Mutating a minibinder against the cation transport regulator ChaB

Target, ChaB: MPYHSLAELPDSVKDNLPKHAQEIYKEAYNSAWDEYKDPDDRRGDASREETAHRVAWSAVKQKYEKNENDNWVSKD

Starting binder: MSNKEIIARLAKGEDIEEIVDEFIEEGDSEFVKILNEVVRKSDDKELLAYIFIYALKQARKKGYEGTKFYEDLYALFMANLGDEYYDDYLASLQ

Computed backbone of the complex, before any changes:
Amino acid sequence: MPYHSLAELPDSVKDNLPKHAQEIYKEAYNSAWDEYKDPDDRRGDASREETAHRVAWSAVKQKYEKNENDNWVSKD
Amino acid sequence: MSNKEIIARLAKGEDIEEIVDEFIEEGDSEFVKILNEVVRKSDDKELLAYIFIYALKQARKKGYEGTKFYEDLYALFMANLGDEYYDDYLASLQ
């Protein structure tokens, strides 16, 4: 189910990511939700939601990384 | 048993299934916070992957798939282990 606001994101996302990364997460999740409607497009037996979460985290990790203090910071 | 002791045992690989089963039975959102602390204390990625994949499997068995609890647990797994252990997760679905 797509997310309409940052407030709807999982607590593990909201509690760990800065707001800009949360925006990236939400937009990538919603895009993947649309893209992976068909189970045949997914890897293995992962659900639509699980596939969208995987894509969203991949998108975040392209721009953000976890530093030695366990905080997510921009790579740039 | 205190949360501090639970975290220490999980980080050492002790009593994993007993501890996980008890938290999954309760469906307690505190468990996700506990696992986040275990991730901070352990360098053993294989141990961590076992704990998360077992927890996700037990959560599915209890009917938590699609709930906020399951989404939080899955997102934490993906954040820390998904790059290296996604294939192991997929195998657990079969």

Every structure and binding effect described here is a computational prediction, not a measurement.

1. Y70, in helix 5 of the binder, rests against target E50 and hydrogen-bonds to it. What consequence does Y70→H have for predicted binding?

Result: Essentially none, and the starting sequence remains the working design. Histidine keeps both the packing and the hydrogen bond, which suggests that a smaller polar ring can do the same job. Elsewhere, binder R60 gains a salt bridge to target E50, and binder L93 leaves target A46.

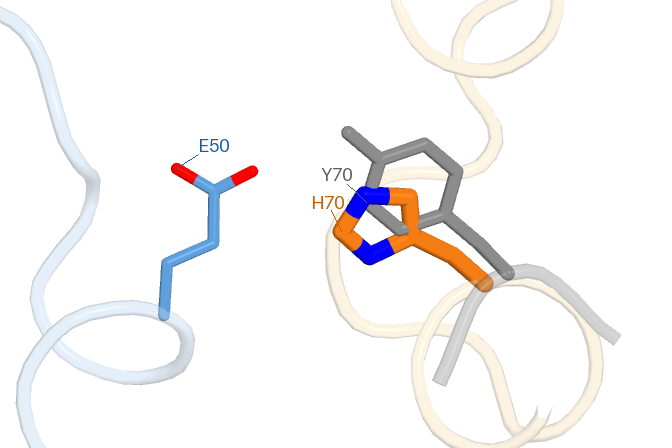
Y70→H beside target E50, with the old side chain in gray, the new one in orange and target residues in blue. Only one of the repeated predictions is pictured each time, with dashes for its possible hydrogen bonds; the text follows the consensus of the predictions, so the two can differ.

2. Binder E65 lies in a loop, close to the like charge of target E50. How is predicted binding affected by E65→L?

Result: Positively, and this mutant becomes the working design. Leucine settles against target S47. Binder R60 forms a salt bridge with target E50 and a hydrogen bond to the backbone of target D45, while binder L93 loses touch with target A46. Removing a negative charge beside this acidic patch probably relieves repulsion, and the new packing may add to the benefit.

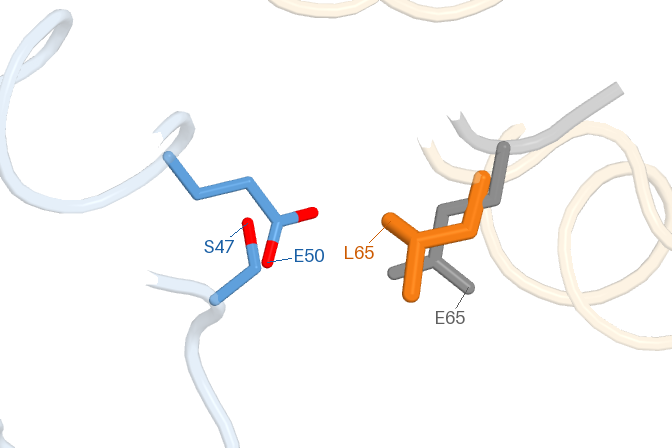
E65→L with target S47 and E50.

3. Binder R60 now reaches from helix 4 to target E50 and the backbone of target D45. Is R60→N a gain, a loss or neutral for predicted binding?

Result: A loss, so R60 stays. The mutant cannot be placed reliably on the target, leaving its contacts unknown. A short, neutral asparagine presumably lacks the reach and charge that suit arginine to this acidic surface.

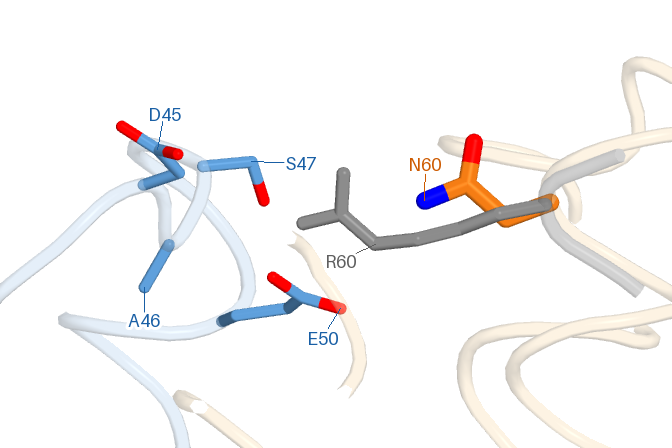
R60→N with target D45, A46, S47 and E50.

4. Binder Y74, in helix 5, lies against target E50 and H53 and hydrogen-bonds to the E50 backbone. Is Y74→R expected to favour or disfavour binding?

Result: It strongly disfavours predicted binding and is dropped. No dependable model of the complex emerges. Although arginine could in principle pair with target E50, its flexible chain may be a poor substitute for a broad, flat ring.

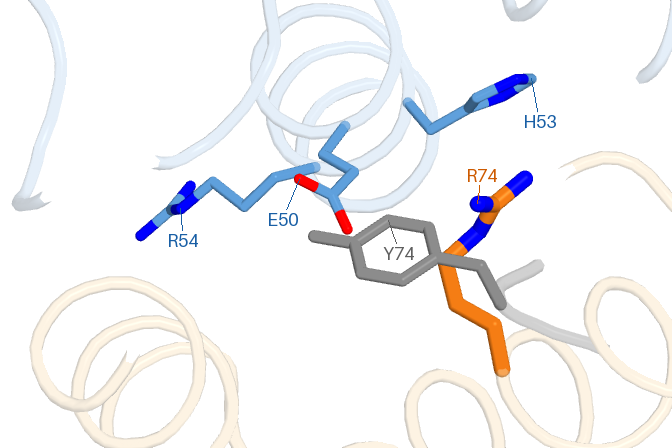
Y74→R with target E50, H53 and R54.

5. Binder E71, in helix 5, hydrogen-bonds to target H53. How does predicted affinity change with E71→N?

Result: Predicted affinity rises sharply, and the mutation joins E65→L in the working design. Asparagine keeps the hydrogen bond and also packs against target H53, though binder Y74 gives up its bond to the backbone of target E50. The shorter side chain probably fits more snugly, and shedding a negative charge near the target's acidic patch may also help.

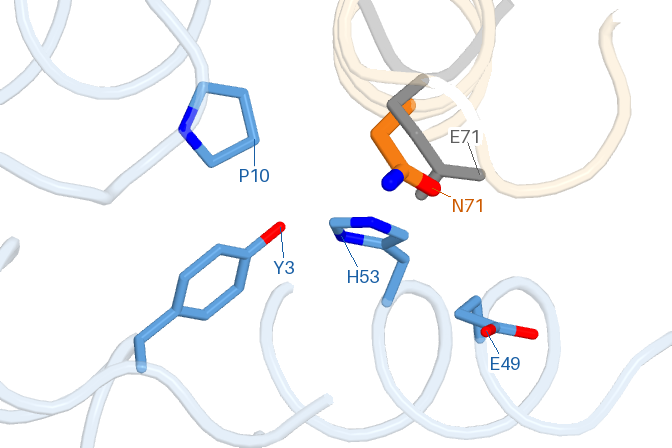
E71→N with target Y3, P10, E49 and H53.

6. Binder Y74 still lays its ring against target E50 and H53. What does Y74→N do to modelled binding?

Result: Modelled binding becomes much weaker, and tyrosine stays. Asparagine touches only target H53. The backbones of binder A75 and A79 lose their hydrogen bonds to target W57 and K61, respectively, and binder D72 stops packing against target D11. New salt bridges from binder D83 and D87 to target R54 do not compensate. The ring seems to help seat the surrounding helix.

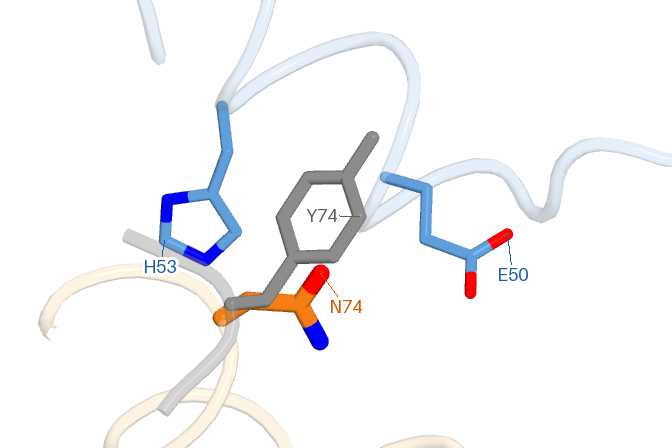
Y74→N with target E50 and H53.

7. Binder Y89, late in helix 5, presses on target E50 and hydrogen-bonds to it. How is computed binding affected by Y89→A?

Result: Very negatively, so the mutation is discarded. Alanine makes no lasting contact with the target, and binder L93 comes away from target D45, although binder Y86 gains a hydrogen bond to target R54. Tyrosine's bulk and hydroxyl group probably secure this end of the helix.

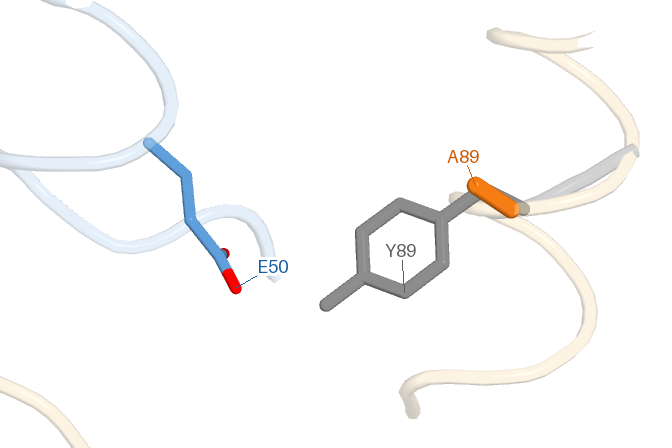
Y89→A with target E50.

8. Binder N36, in helix 3, only grazes target N16. Does N36→L count as a gain, a loss or neutral for predicted binding?

Result: A large loss, and N36 is retained. Leucine grazes the same residue, and the only contact lost is the packing of binder D72 against target D11. The contacts do not explain so large an effect.

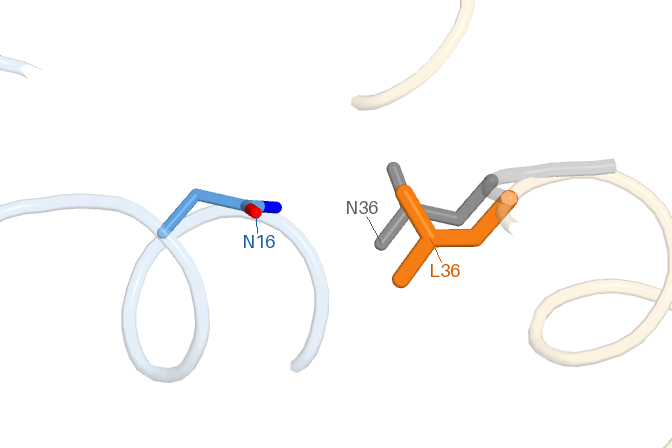
N36→L with target N16.

9. Binder N80, in helix 5, hydrogen-bonds to target K66. Does N80→R favour or disfavour binding in the model?

Result: It disfavours modelled binding and is not kept. Arginine forms a salt bridge with target D70, but brings its positive charge close to target K66 in place of the hydrogen bond. The backbone of binder A79 also loses its bond to target K61. The repulsion and lost bonds probably outweigh the new ion pair.

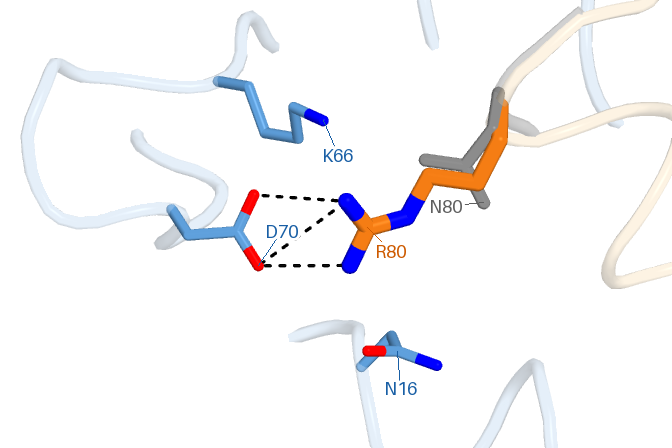
N80→R with target N16, K66 and D70.

10. In the working design, the Y74 ring sits against target E50 and H53. What happens to predicted affinity with Y74→Q?

Result: Predicted affinity falls steeply, and Y74 remains. The bound arrangement is too uncertain for its contacts to be read. With arginine, asparagine and glutamine all faring badly, the likeliest reading is that this site needs aromatic packing, which polar side chains of assorted lengths cannot supply.

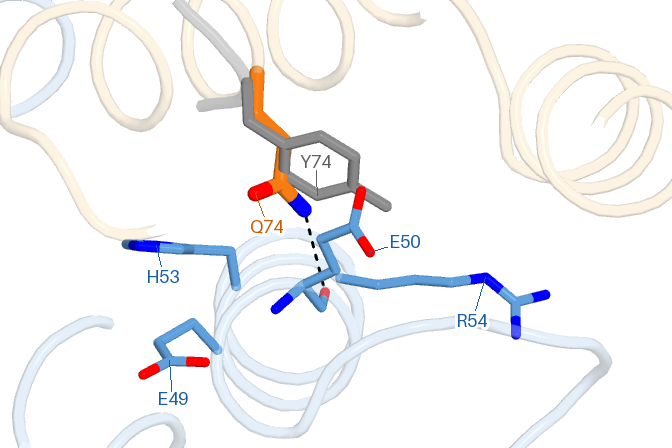
Y74→Q with target E49, E50, H53 and R54.

11. Binder D72, in helix 5, hydrogen-bonds to the backbones of target D11 and S12 and to the S12 side chain, and its own backbone also bonds to S12. It touches target D11 despite their like charges. What consequence does D72→Y have for computed binding?

Result: Computed binding becomes far weaker, so aspartate stays. Tyrosine leans on target P10 but makes none of those hydrogen bonds. Binder N71 also loses its hold on target H53, while binder Y74 regains its bond to the backbone of target E50. Aspartate's hydrogen bonds appear to be worth much more than relief from the charge repulsion.

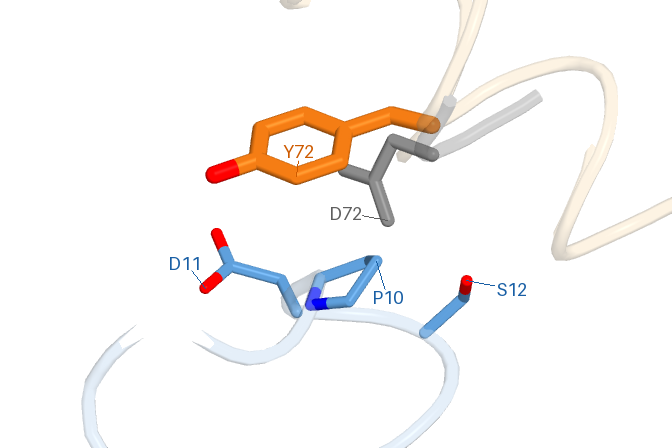
D72→Y with target P10, D11 and S12.

12. Binder M78, in helix 5, lies across target R54 and W57, and its backbone hydrogen-bonds to target K61. How does predicted binding respond to M78→E?

Result: Positively, and the working design becomes E65→L/E71→N/M78→E. Glutamate preserves methionine's contacts and adds a salt bridge to target R54. The backbone of binder G82 also bonds to that arginine, while binder K68 loses its salt bridge to target D11. Glutamate probably suits the site because its methylene groups still pack while its tip complements the positive charge.

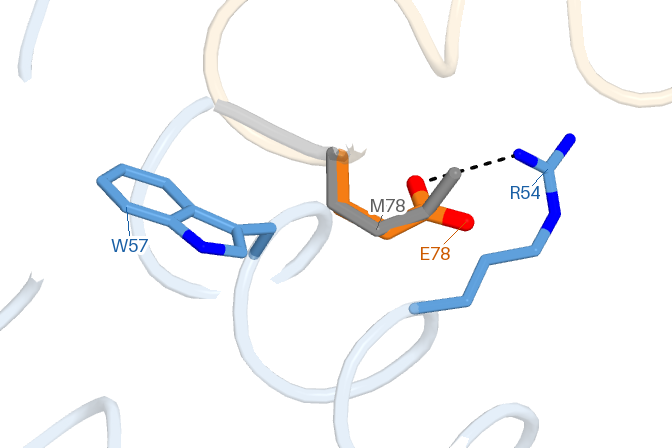
M78→E with target R54 and W57.

13. Binder E78 now pairs with target R54, packs against it and target W57, and bonds through its backbone to target K61. Is E78→Y a gain, a loss or neutral for modelled binding?

Result: A loss, and glutamate is kept. Tyrosine retains the packing but neither the salt bridge nor the backbone bond. Binder D72 also loses contacts with target P10 and D11, although binder N71 gains a hydrogen bond to target Y3. A complementary charge seems more useful here than a large ring.

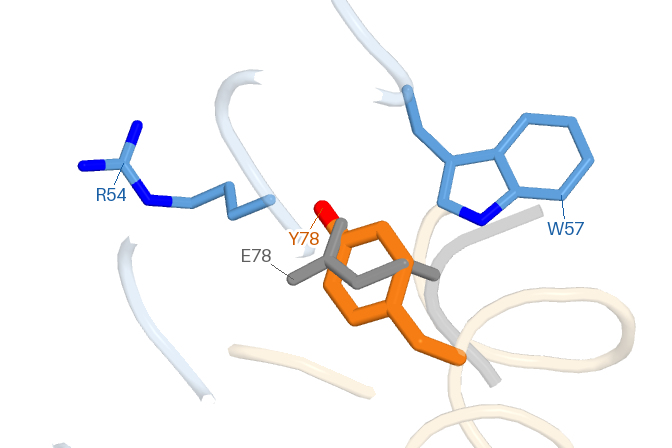
E78→Y with target R54 and W57.

14. Binder L93, at the end of helix 5, rests on target D45. Is L93→R predicted to favour or disfavour binding?

Result: It heavily disfavours predicted binding, so leucine stays. Arginine keeps the packing, bonds to the backbone of target D45 and forms salt bridges with target D45 and E50. Binder R40 and K68 also pair with target D70 and D11, respectively. However, binder R60 loses its bonds to target D45 and E50, and binder L65 leaves target S47. The new arginine appears to compete for a site that R60 already serves well.

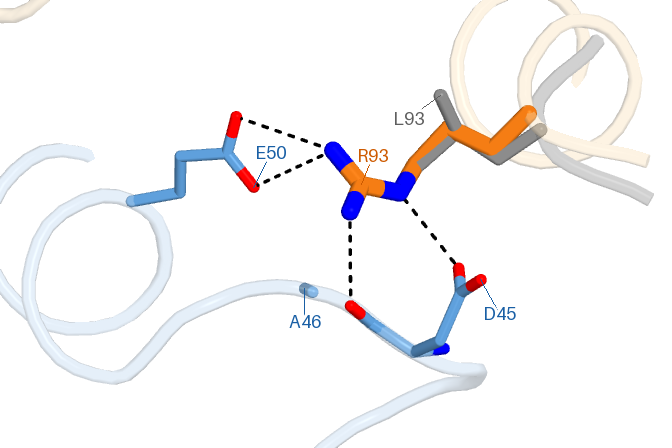
L93→R with target D45, A46 and E50.

15. Binder A75, in helix 5, nestles against target P10, with its backbone hydrogen-bonded to target W57. What change in predicted affinity follows from A75→S?

Result: Predicted affinity holds about steady, and the working design keeps alanine. Serine preserves those contacts and adds hydrogen bonds to target Y25 and W57, while binder R40 gains a salt bridge to target D70. The new bonds may only repay the cost of taking a hydroxyl group out of water.

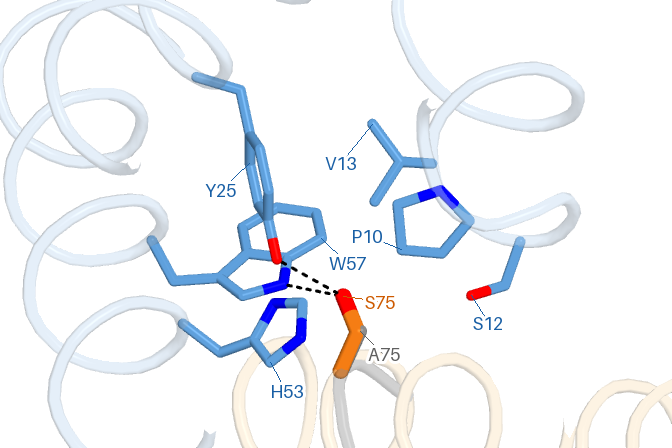
A75→S with target P10, S12, V13, Y25, H53 and W57.

16. Binder G66, in a loop, makes only glancing contact with target E49. What does G66→R mean for predicted binding?

Result: Predicted binding is essentially unchanged, and glycine stays. Arginine forms a salt bridge with target E49, and no other contacts shift. This pair probably lies at the rim of the interface, where water screens charges and pinning down a long side chain offsets the attraction.

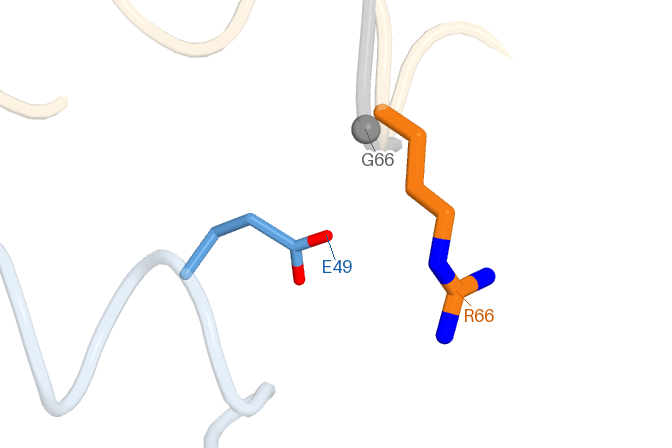
G66→R with target E49.

17. Binder D83, in helix 5, forms a salt bridge with target K61. How is modelled binding affected by D83→W?

Result: Very negatively, and the mutant is set aside. Tryptophan trades the salt bridge for packing against target R54, and binder D72 loses hydrogen bonds to the backbone and side chain of target S12. This basic part of the target likely prefers an acidic partner, and the bulky ring may also nudge the helix out of place.

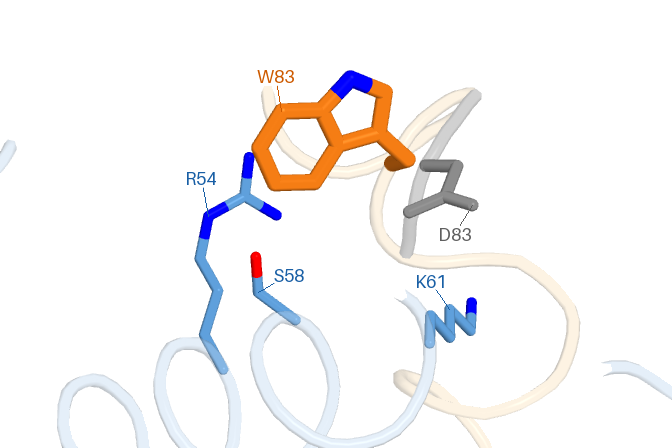
D83→W with target R54, S58 and K61.

18. Binder N71 fits against target H53 and hydrogen-bonds to it. For computed binding, should N71→R be labelled a gain, a loss or neutral?

Result: A large loss, so asparagine remains. Arginine lies against target E49 and no longer engages target H53. Next door, binder D72 loses contacts with target D11 and S12. Since asparagine outperforms both glutamate and arginine, a compact, neutral side chain seems to suit this position better than a longer one of either charge.

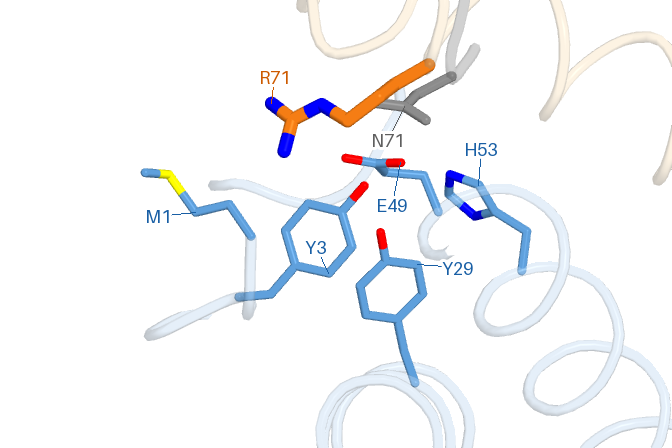
N71→R with target M1, Y3, Y29, E49 and H53.

19. Binder D72 packs against target P10 and D11 and hydrogen-bonds to target S12 and the D11 backbone. Does D72→E favour or disfavour predicted binding?

Result: It disfavours predicted binding and is not adopted. Glutamate keeps the contacts with target P10 and D11 but loses the hydrogen bonds to target S12, and binder L76 also parts from that serine. A new salt bridge between binder R40 and target D70 does not make up the difference. With the charge unchanged, the extra methylene group probably spoils the hydrogen-bond geometry.

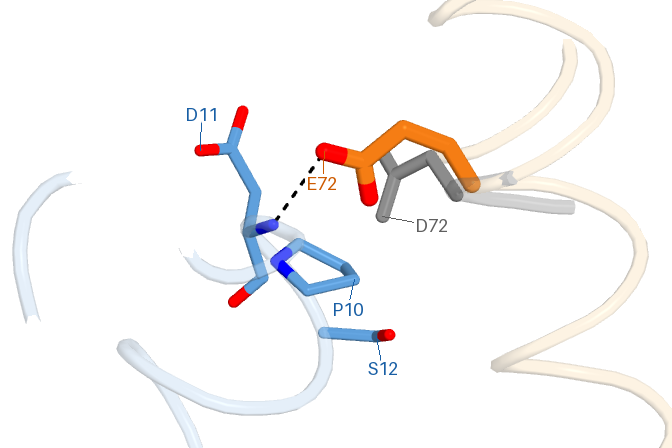
D72→E with target P10, D11 and S12.

The best design overall is E65→L/E71→N/M78→E. Its interface is modelled with confidence, and it is predicted to bind far better than the starting binder.

Final binder: MSNKEIIARLAKGEDIEEIVDEFIEEGDSEFVKILNEVVRKSDDKELLAYIFIYALKQARKKGYLGTKFYNDLYALFEANLGDEYYDDYLASLQ

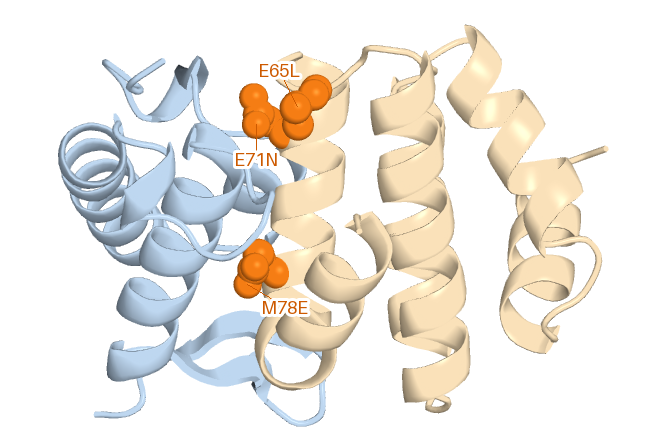
The final complex, with the target in pale blue, the binder in pale orange and the side chains of E65→L/E71→N/M78→E as orange spheres.

The predictions favour a binder that meets ChaB mainly through helix 5, with tyrosines at 74 and 89: Y74 against target E50 and H53, and Y89 bonded to target E50. They also favour short polar side chains at binder 71 and 72, namely asparagine against target H53 and aspartate bonded to target D11 and S12. Binder position 70 accepts tyrosine or histidine, and 75 accepts alanine or serine.

The favoured charges follow the target's surface. The acidic patch around target D45 and E50 is best met by binder R60, with an uncharged leucine at 65. The basic patch of target R54 and K61 is best met by binder E78 and D83. Binder N80 offers target K66 a neutral hydrogen-bond partner, and binder N36 is preferred over leucine for reasons the contacts leave unclear.

The predictions argue against removing the rings at binder 74 or 89, lengthening the side chains at 71 or 72, and exchanging the acids at 72, 78 or 83 for bulky aromatics. They also favour judging a new salt bridge by its surroundings: it brings a predicted gain at 78, where the existing packing survives, no benefit at 66, and a loss where it approaches a like charge, as at 80, or displaces an established partner, as at 93.